# Nanobody design against a Flavobacterium PAS domain-containing protein

Target sequence: MDEFSGYFSDSDDSMESDDHTSLIKEEYFSKLIEFIPAAIYTCDSKGIITYYNRAATTFWSTKPEIGKDFYYKGLKTYTTDGILLPMNETPMAKVLKHARVFTDDLIIENTQGMRFCITSRPKPIFNTLGKLIGALNLCIDVSKYYKKDSN

Starting nanobody, numbered sequentially along the chain: QVQLQESGGGSVQAGGSLKLSCAASGRTISTFDMGWFRQAPGQDREFVATIDDGGSTKYADSVKGRFTISRDNAKNTGYLQMNSLKPEDTAVYYCAAAGGLSPGGIGPEEYWGQGTQVTVSS

Folding the sequences together gives this model.
């Protein structure tokens, strides 16, 4: 056992001071998330968007304003049966209320009338002190599975 | 940027008391959660206590009833009052401050102090 592991006693980098390694890591993660071919966005505990990647922009007809717009701006949401889903009953709303994972398939419709059948997999985000501070949503277009392509 | 500086550590006999302070500088942290963690030699860092921006608190089971976390937002400072100290409480105590999600970024803001030693003799 390395008994002087105080230099490496935990994984946070505070013991080694703030060097350029932390800045490089942040830049790499930002670029990776931006170009992943899956729609990802985050919001705070009130549902106000804090980040979205390039793939997520296909869902909104106008790009939402970070720090001001709610994740549901310009969208109508339906169950896969076509029933209008109130905002407080979406998977994201449930995650923000209950601080645990909820997943569902949804139909979203933008202000241009375009519809997408998506799997929504929002997850709670906690800070290091255990408080719910928002959620991350991974959205996957599953429209062809509901159309069955042949029908 | 935020810097956190702990103070108030030291040596005390079992059954004694210490009060730790965590002074923040760089900017106001009244909207941040504050908390304390500790690490004894050869062990993982463990959670001790947290207080959110509204004053709601949580404690590790090992310290409930003996430790009290508080904050003074006017002084930009958090506190940990430690009573009925036991030798098992011997550790380096770290202060943390954590905010919400950064606009345009992926993760939360978080800051850590460098730690203060608490030693409890039997």
């Amino acid at each position: 056992m390395d008994e002087f592991s105080g230099y490496f006693s935990d994984s946070d980098d505070s013991m080694e001071s703030d060097d350029h390694t932390s800045l490089i890591k942040e830049e790499y993660f930002s670029k990776l998330i931006e170009f992943i071919p899956a729609a990802i966005y985050t919001c705070d505990s009130k549902g106000i968007i804090t980040y979205y990647n390039r793939a997520a922009t296909t869902f909104w007809s106008t790009k939402p304003e970070i720090g001001k717009d709610f994740y549901y701006k310009g969208l109508k949401t339906y169950t896969t049966d076509g029933i209008l889903l109130p905002m407080n009953e979406t998977p994201m709303a449930k995650v923000l209320k209950h601080a645990r994972v909820f997943t569902d398939d949804l139909i979203i419709e933008n202000t241009q009338g375009m519809r997408f059948c998506i799997t929504s997999r929002p997850k709670p985000i906690f800070n290091t002190l255990g408080k719910l501070i928002g959620a991350l949503n991974l959205c996957i277009d599953v429209s062809k599975y509901y159309k069955k392509d042949s029908n | 940027q935020v810097q956190l500086q702990e103070s108030g550590g030291g040596s005390v006999q079992a059954g004694g008391s210490l009060k730790l302070s965590c002074a923040a500088s760089g900017r106001t942290i009244s909207t941040f959660d504050m908390g304390w963690f500790r690490q004894a030699p050869g062990q993982d860092r463990e959670f001790v206590a947290t207080i959110d921006d509204g004053g709601s608190t949580k404690y590790a089971d090992s310290v409930k009833g003996r430790f009290t976390i508080s904050r003074d937002n006017a002084k930009n400072t958090g506190y940990l009052q430690m009573n009925s100290l036991k030798p098992e409480d011997t550790a380096v105590y770290y202060c943390a401050a954590a905010g919400g999600l950064s606009p345009g970024g992926i993760g939360p803001e978080e800051y850590w102090g460098q730690g203060t030693q608490v030693t409890v003799s039997s």

All structures and binding effects here are computed, not measured, and may be mistaken.

## CDR3 and CDR1 along the target's strands and loops

In step 1, Ala96Ser + Pro103Phe is predicted to impair binding. Both mutations are in CDR3. Ser96, like the alanine, only grazes target Leu129. Phe103 lies against target Thr50, Ile66 and Gly67, where proline made little contact, but binder Pro108 leaves target Asn127. The added contact brings no net benefit, and neither mutation can be blamed separately.

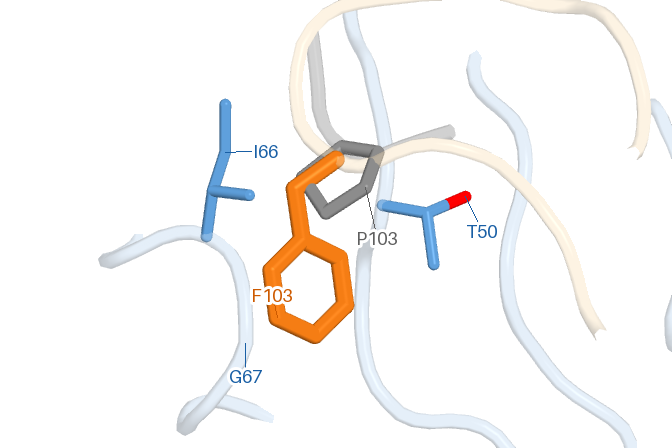
Pro103Phe beside target Thr50, Ile66 and Gly67, with the old side chain gray, the new one orange and target residues blue. Dashes in these pictures mark polar contacts in a single prediction; a bond that most other predictions lack is treated as absent in the text.

Step 2, Asp33Glu, is predicted to impair binding severely. Asp33 in CDR1 hydrogen-bonds to target Asn127, rests against Leu129 and forms a salt bridge with Lys131. With glutamate, no reliable binding arrangement emerges. The charge is unchanged, so the carboxylate's exact reach probably matters.

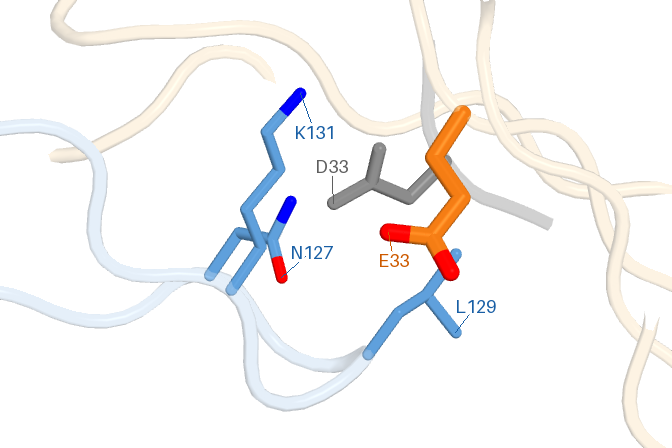
Asp33Glu with target Asn127, Leu129 and Lys131.

Pro103Lys, in step 3, leaves predicted binding about the same. Lysine leans on target Ile66, which proline only brushed. Neither the proline ring nor firmer contact with Ile66 seems decisive here.

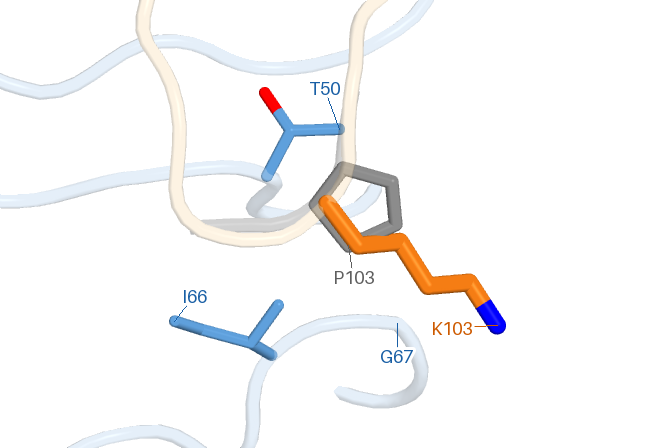
Pro103Lys near target Thr50, Ile66 and Gly67.

For step 4, Asp33Tyr + Thr50Trp is predicted to impair binding greatly, and the nanobody's placement becomes uncertain. Tyrosine removes the charge that paired with target Lys131. Tryptophan adds bulk in CDR2, where the binder's own Thr50 skimmed target Leu129. Either could be responsible, though step 2 shows how sensitive position 33 is.

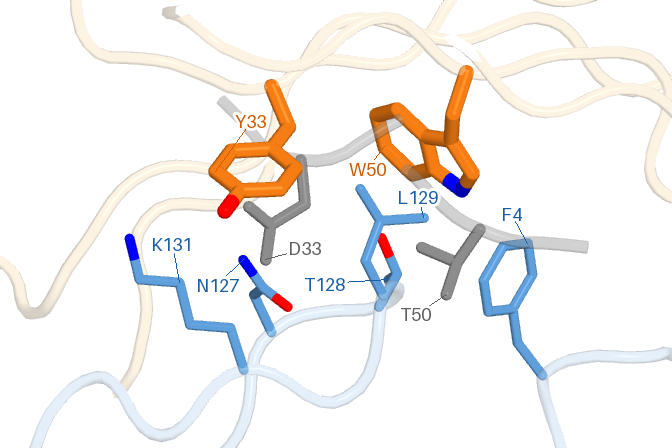
Asp33Tyr + Thr50Trp with target Phe4, Asn127, Thr128, Leu129 and Lys131.

Step 5 tries Ala96Tyr + Pro103Val, with little change in predicted binding. Tyr96 contacts target Thr128 and Leu129 and hydrogen-bonds to the Thr128 backbone, while Val103 stays as peripheral as proline. Binder Phe37, Phe47 and Thr50 gain contacts with the same target loop. However, binder Asp33 loses its hydrogen bond to Asn127, Asp53 its salt bridge with Lys131, and Ala98 its contact with Leu129. Gains and losses appear to cancel.

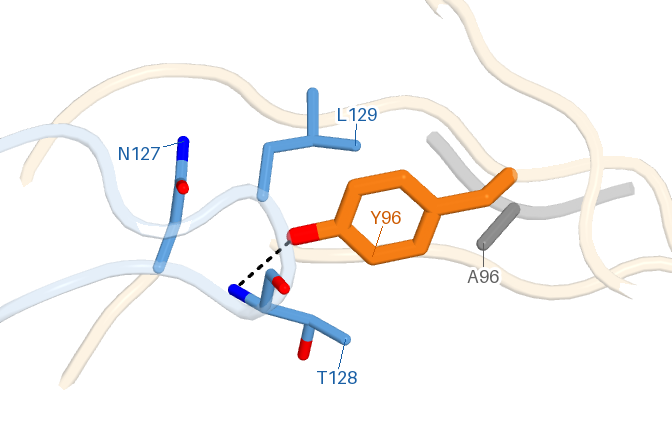
Ala96Tyr beside target Asn127, Thr128 and Leu129.

## The CDR1 and CDR3 glycines and their surroundings

In step 6, Gly35Leu + Leu101Tyr is predicted to impair binding sharply, leaving no dependable model of the complex. Gly35 in CDR1 sat at the edge of target Leu129, and Leu101 in CDR3 nestled against target Thr50, Ile125 and Ile133. Both mutations add bulk, so crowding is plausible, but this step cannot locate it.

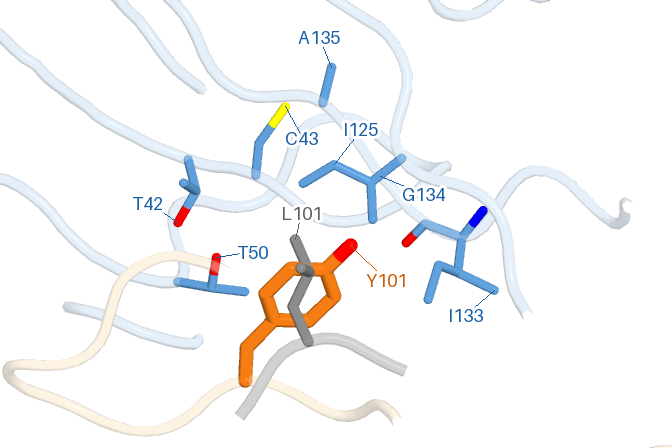
Leu101Tyr among target Thr42, Cys43, Thr50, Ile125, Ile133, Gly134 and Ala135.

Step 7's Gly99Ala is predicted to impair binding. Both residues make only faint contact with target Asn127 and Ile133, so the contacts do not explain the loss. CDR3 may need a backbone shape here that glycine adopts more easily.

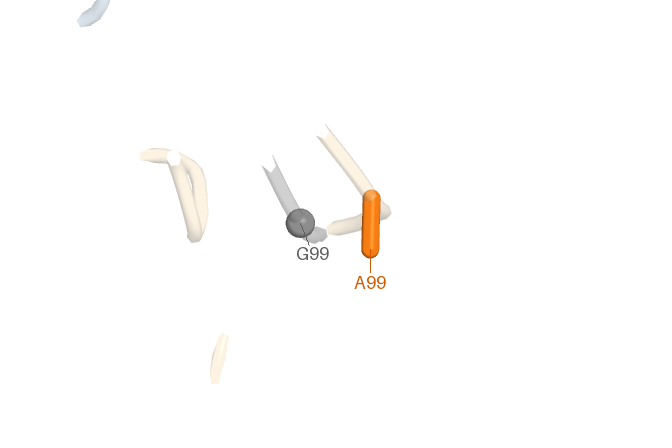
Gly99Ala, with no target residue near enough to be drawn.

Asp33Phe + Glu110Gln, step 8, is predicted to impair binding heavily, and the nanobody cannot be placed with confidence. Phenylalanine can supply neither aspartate's hydrogen bond to target Asn127 nor its salt bridge with Lys131. Glutamine neutralizes a CDR3 residue that lay against target Thr128. Position 33 is the likelier cause, although it is not isolated.

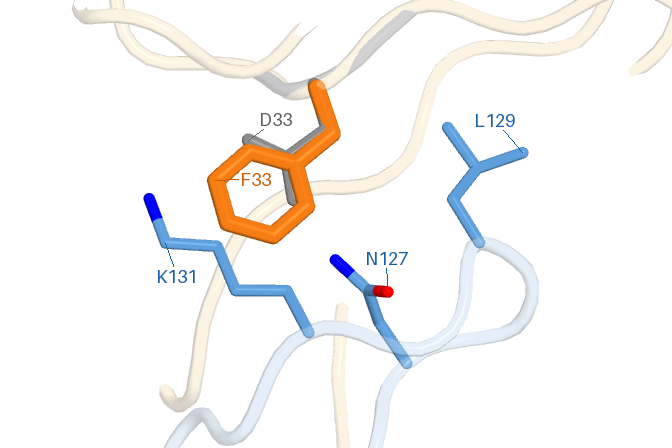
Asp33Phe, laid onto the earlier design's pose, with target Asn127, Leu129 and Lys131.

Step 9, Gly100Tyr + Pro103Met, is predicted to impair binding severely, with no trustworthy arrangement found. Gly100 only brushed target Ile133, as Pro103 did target Thr50 and Ile66. Since position 103 accepted lysine, suspicion falls on the large ring at 100, which might distort CDR3. The starting design is still the running best.

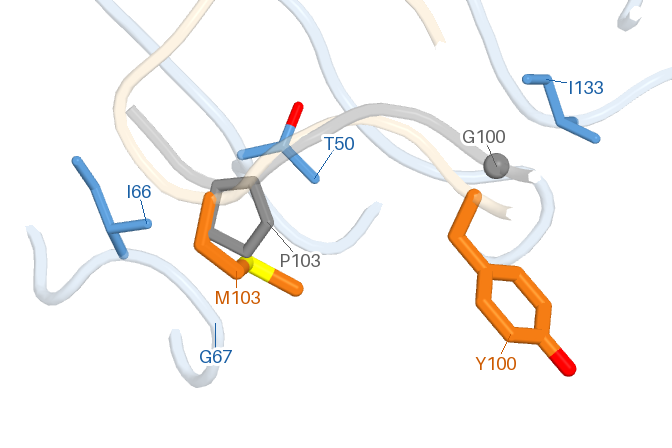
Gly100Tyr + Pro103Met near target Thr50, Ile66, Gly67 and Ile133.

## CDR2 and the target's Asn127–Lys131 loop

In step 10, Lys58Arg is predicted to improve binding. Lys58 in CDR2 had no lasting contact with the target, whereas arginine hydrogen-bonds to the backbone of target Leu129. Binder Thr50 also settles against Leu129, while Pro108 leaves target Asn127. Arginine keeps the positive charge, and its longer reach and broad guanidinium group probably suit a backbone carbonyl better. The mutation is carried forward in the new running best.

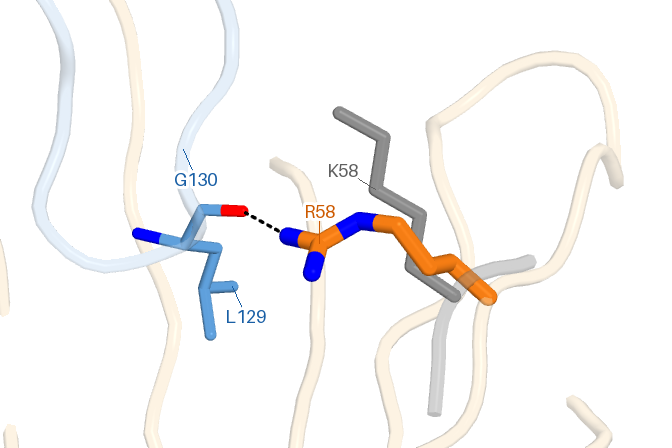
Lys58Arg beside target Leu129 and Gly130.

Step 11 adds Asp53Leu + Glu110Arg, which is predicted to impair binding greatly and leaves the complex poorly defined. Leucine cannot keep the salt bridge between CDR2 Asp53 and target Lys131, and arginine reverses the charge beside target Thr128. Losing both acids may make the nanobody less suited to this lysine-bearing loop, but their shares are unknown.

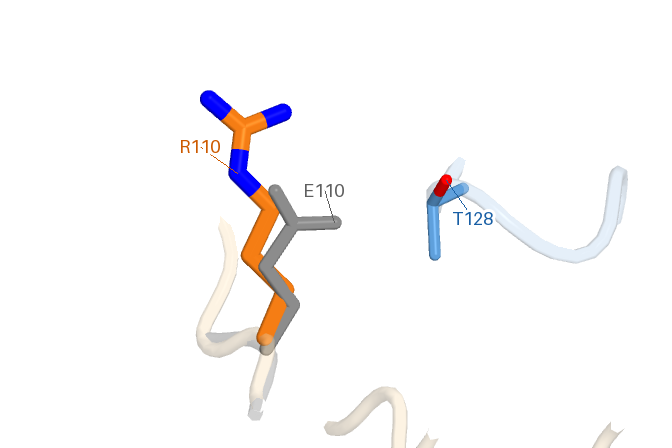
Glu110Arg, laid onto the earlier design's pose, next to target Thr128.

## CDR3 and CDR1 across the strands, loop and helix

With Leu101Tyr + Glu110Thr in step 12, predicted binding is essentially unchanged. Tyr101 keeps leucine's partners, extends to target Thr42, Cys43 and Gly134, and hydrogen-bonds to the backbones of Cys43 and Ala135. Thr110 stays against target Thr128 and adds a hydrogen bond to it, and binder Gly99 and Pro108 engage Asn127.

In exchange, binder Gly104 loses its backbone hydrogen bond with target Thr50, Ile106 leaves Ile33, and Pro108 leaves Ile133. The pair is not kept. Tyrosine can evidently fit at 101 in this setting, which points toward Gly35Leu as the problem in step 6 without proving it.

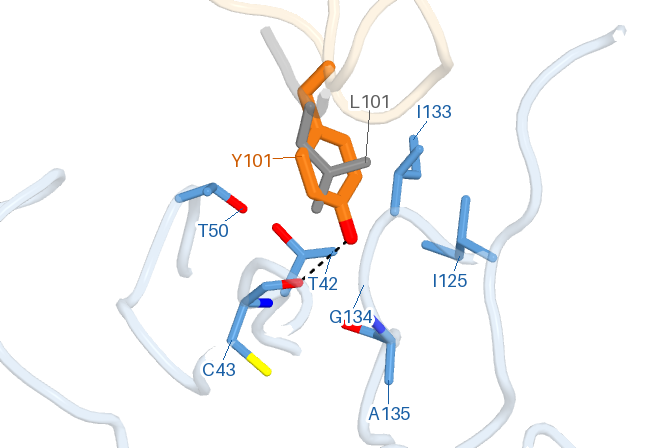
Leu101Tyr with target Thr42, Cys43, Thr50, Ile125, Ile133, Gly134 and Ala135.

Step 13, Leu101Arg + Ile106Thr, is predicted to impair binding sharply, and no convincing complex is modelled. Arginine brings a charge to the site beside target Ile125 and Ile133. Threonine is smaller and more polar than the isoleucine that met target Phe29, Ile33 and Tyr51. Both plausibly weaken CDR3's hydrophobic contact.

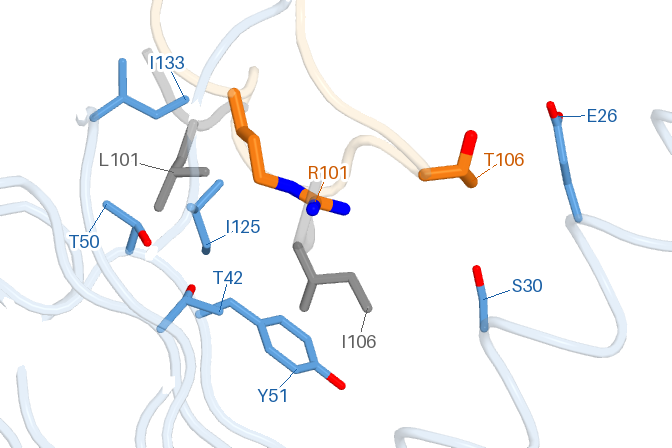
Leu101Arg + Ile106Thr, laid onto the earlier design's pose, with target Glu26, Ser30, Thr42, Thr50, Tyr51, Ile125 and Ile133.

In step 14, Asp33Thr is predicted to impair binding severely, again without a reliable placement. Threonine can form hydrogen bonds, as aspartate did with target Asn127, but has no charge for Lys131. Together with the glutamate result, this suggests that position 33 needs both a negative charge and a short side chain.

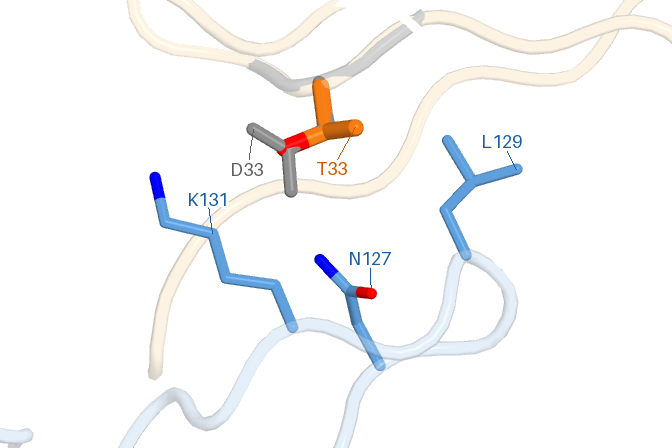
Asp33Thr, laid onto the earlier design's pose, with target Asn127, Leu129 and Lys131.

Gly105Ala, step 15, makes no appreciable difference to predicted binding. Like glycine, alanine only skims target Thr42, Thr50 and Tyr51. Binder Pro108 regains target Asn127, while Ile106 loses target Phe29. The methyl group seems tolerated without adding anything, and it is not kept.

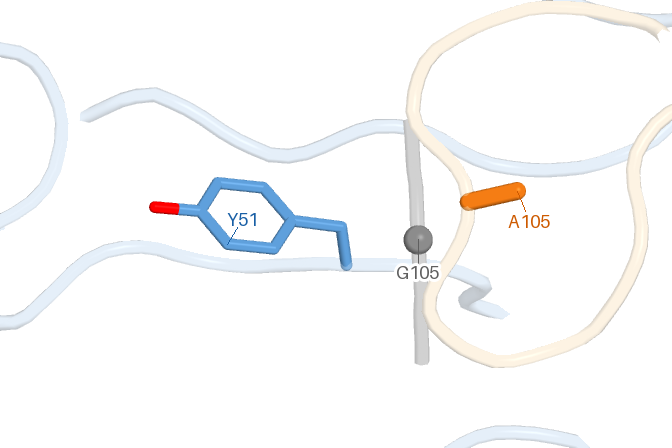
Gly105Ala near target Tyr51.

Step 16, Gly104Leu + Gly107Phe, is predicted to improve binding greatly. Gly104 made a backbone-to-backbone hydrogen bond with target Thr50, and Gly107 had no consistent partner. Leu104 gives up that bond and lies against target Leu23, Glu26 and Glu27. Phe107 covers target Lys25, Glu26 and Phe29, and its backbone hydrogen-bonds to Glu26.

Binder Ser102 also gains a hydrogen bond to Glu26, and the backbones of Gly99 and Gly105 bond to target Asn127 and Thr42, respectively, although Ile106 leaves target Ile33. The gain probably comes from covering more of the target's helical surface, where even charged residues offer nonpolar side-chain stems. Neither mutation is tested alone, and both are kept.

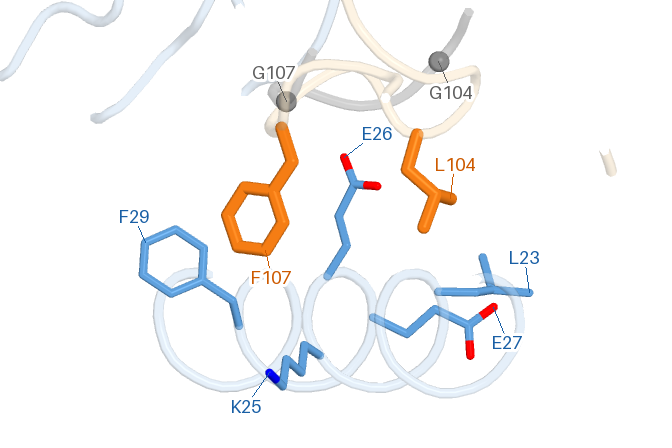
Gly104Leu + Gly107Phe, with the old binder laid onto the new pose, beside target Leu23, Lys25, Glu26, Glu27 and Phe29.

## The whole interface

The best design overall carries Lys58Arg + Gly104Leu + Gly107Phe. Its interface is modelled with confidence, and it is predicted to bind far better than the starting nanobody.

Final sequence: QVQLQESGGGSVQAGGSLKLSCAASGRTISTFDMGWFRQAPGQDREFVATIDDGGSTRYADSVKGRFTISRDNAKNTGYLQMNSLKPEDTAVYYCAAAGGLSPLGIFPEEYWGQGTQVTVSS

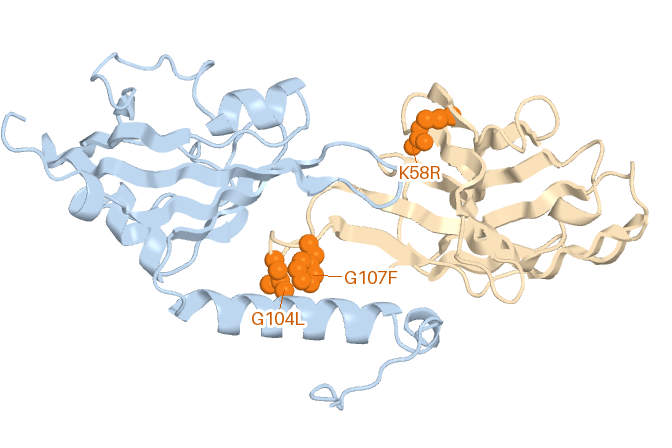
The final complex, with the target pale blue, the binder pale orange and the side chains that differ from the start as orange spheres.

At the target's Asn127–Lys131 loop, the predictions favor aspartate at binder position 33, with Asp53 also pairing with Lys131. They favor arginine at 58 to reach the backbone of Leu129, whose side chain is surrounded by binder Phe37, Thr50 and Ala98.

On the target's strands and helix, they favor a largely hydrophobic CDR3: Leu101 and Pro108 against Ile125 and Ile133, Ile106 against Phe29 and Tyr51, and Leu104 together with Phe107 along the stretch from Leu23 to Phe29. Binder positions 103, 105 and 110 allow some variation.

The predictions argue against replacing binder Asp33 or Gly99. Less certainly, because these mutations come in pairs, they disfavor bulk at binder positions 35 and 100, removal of the acid at 53, and a charge at 101 combined with a smaller polar residue at 106.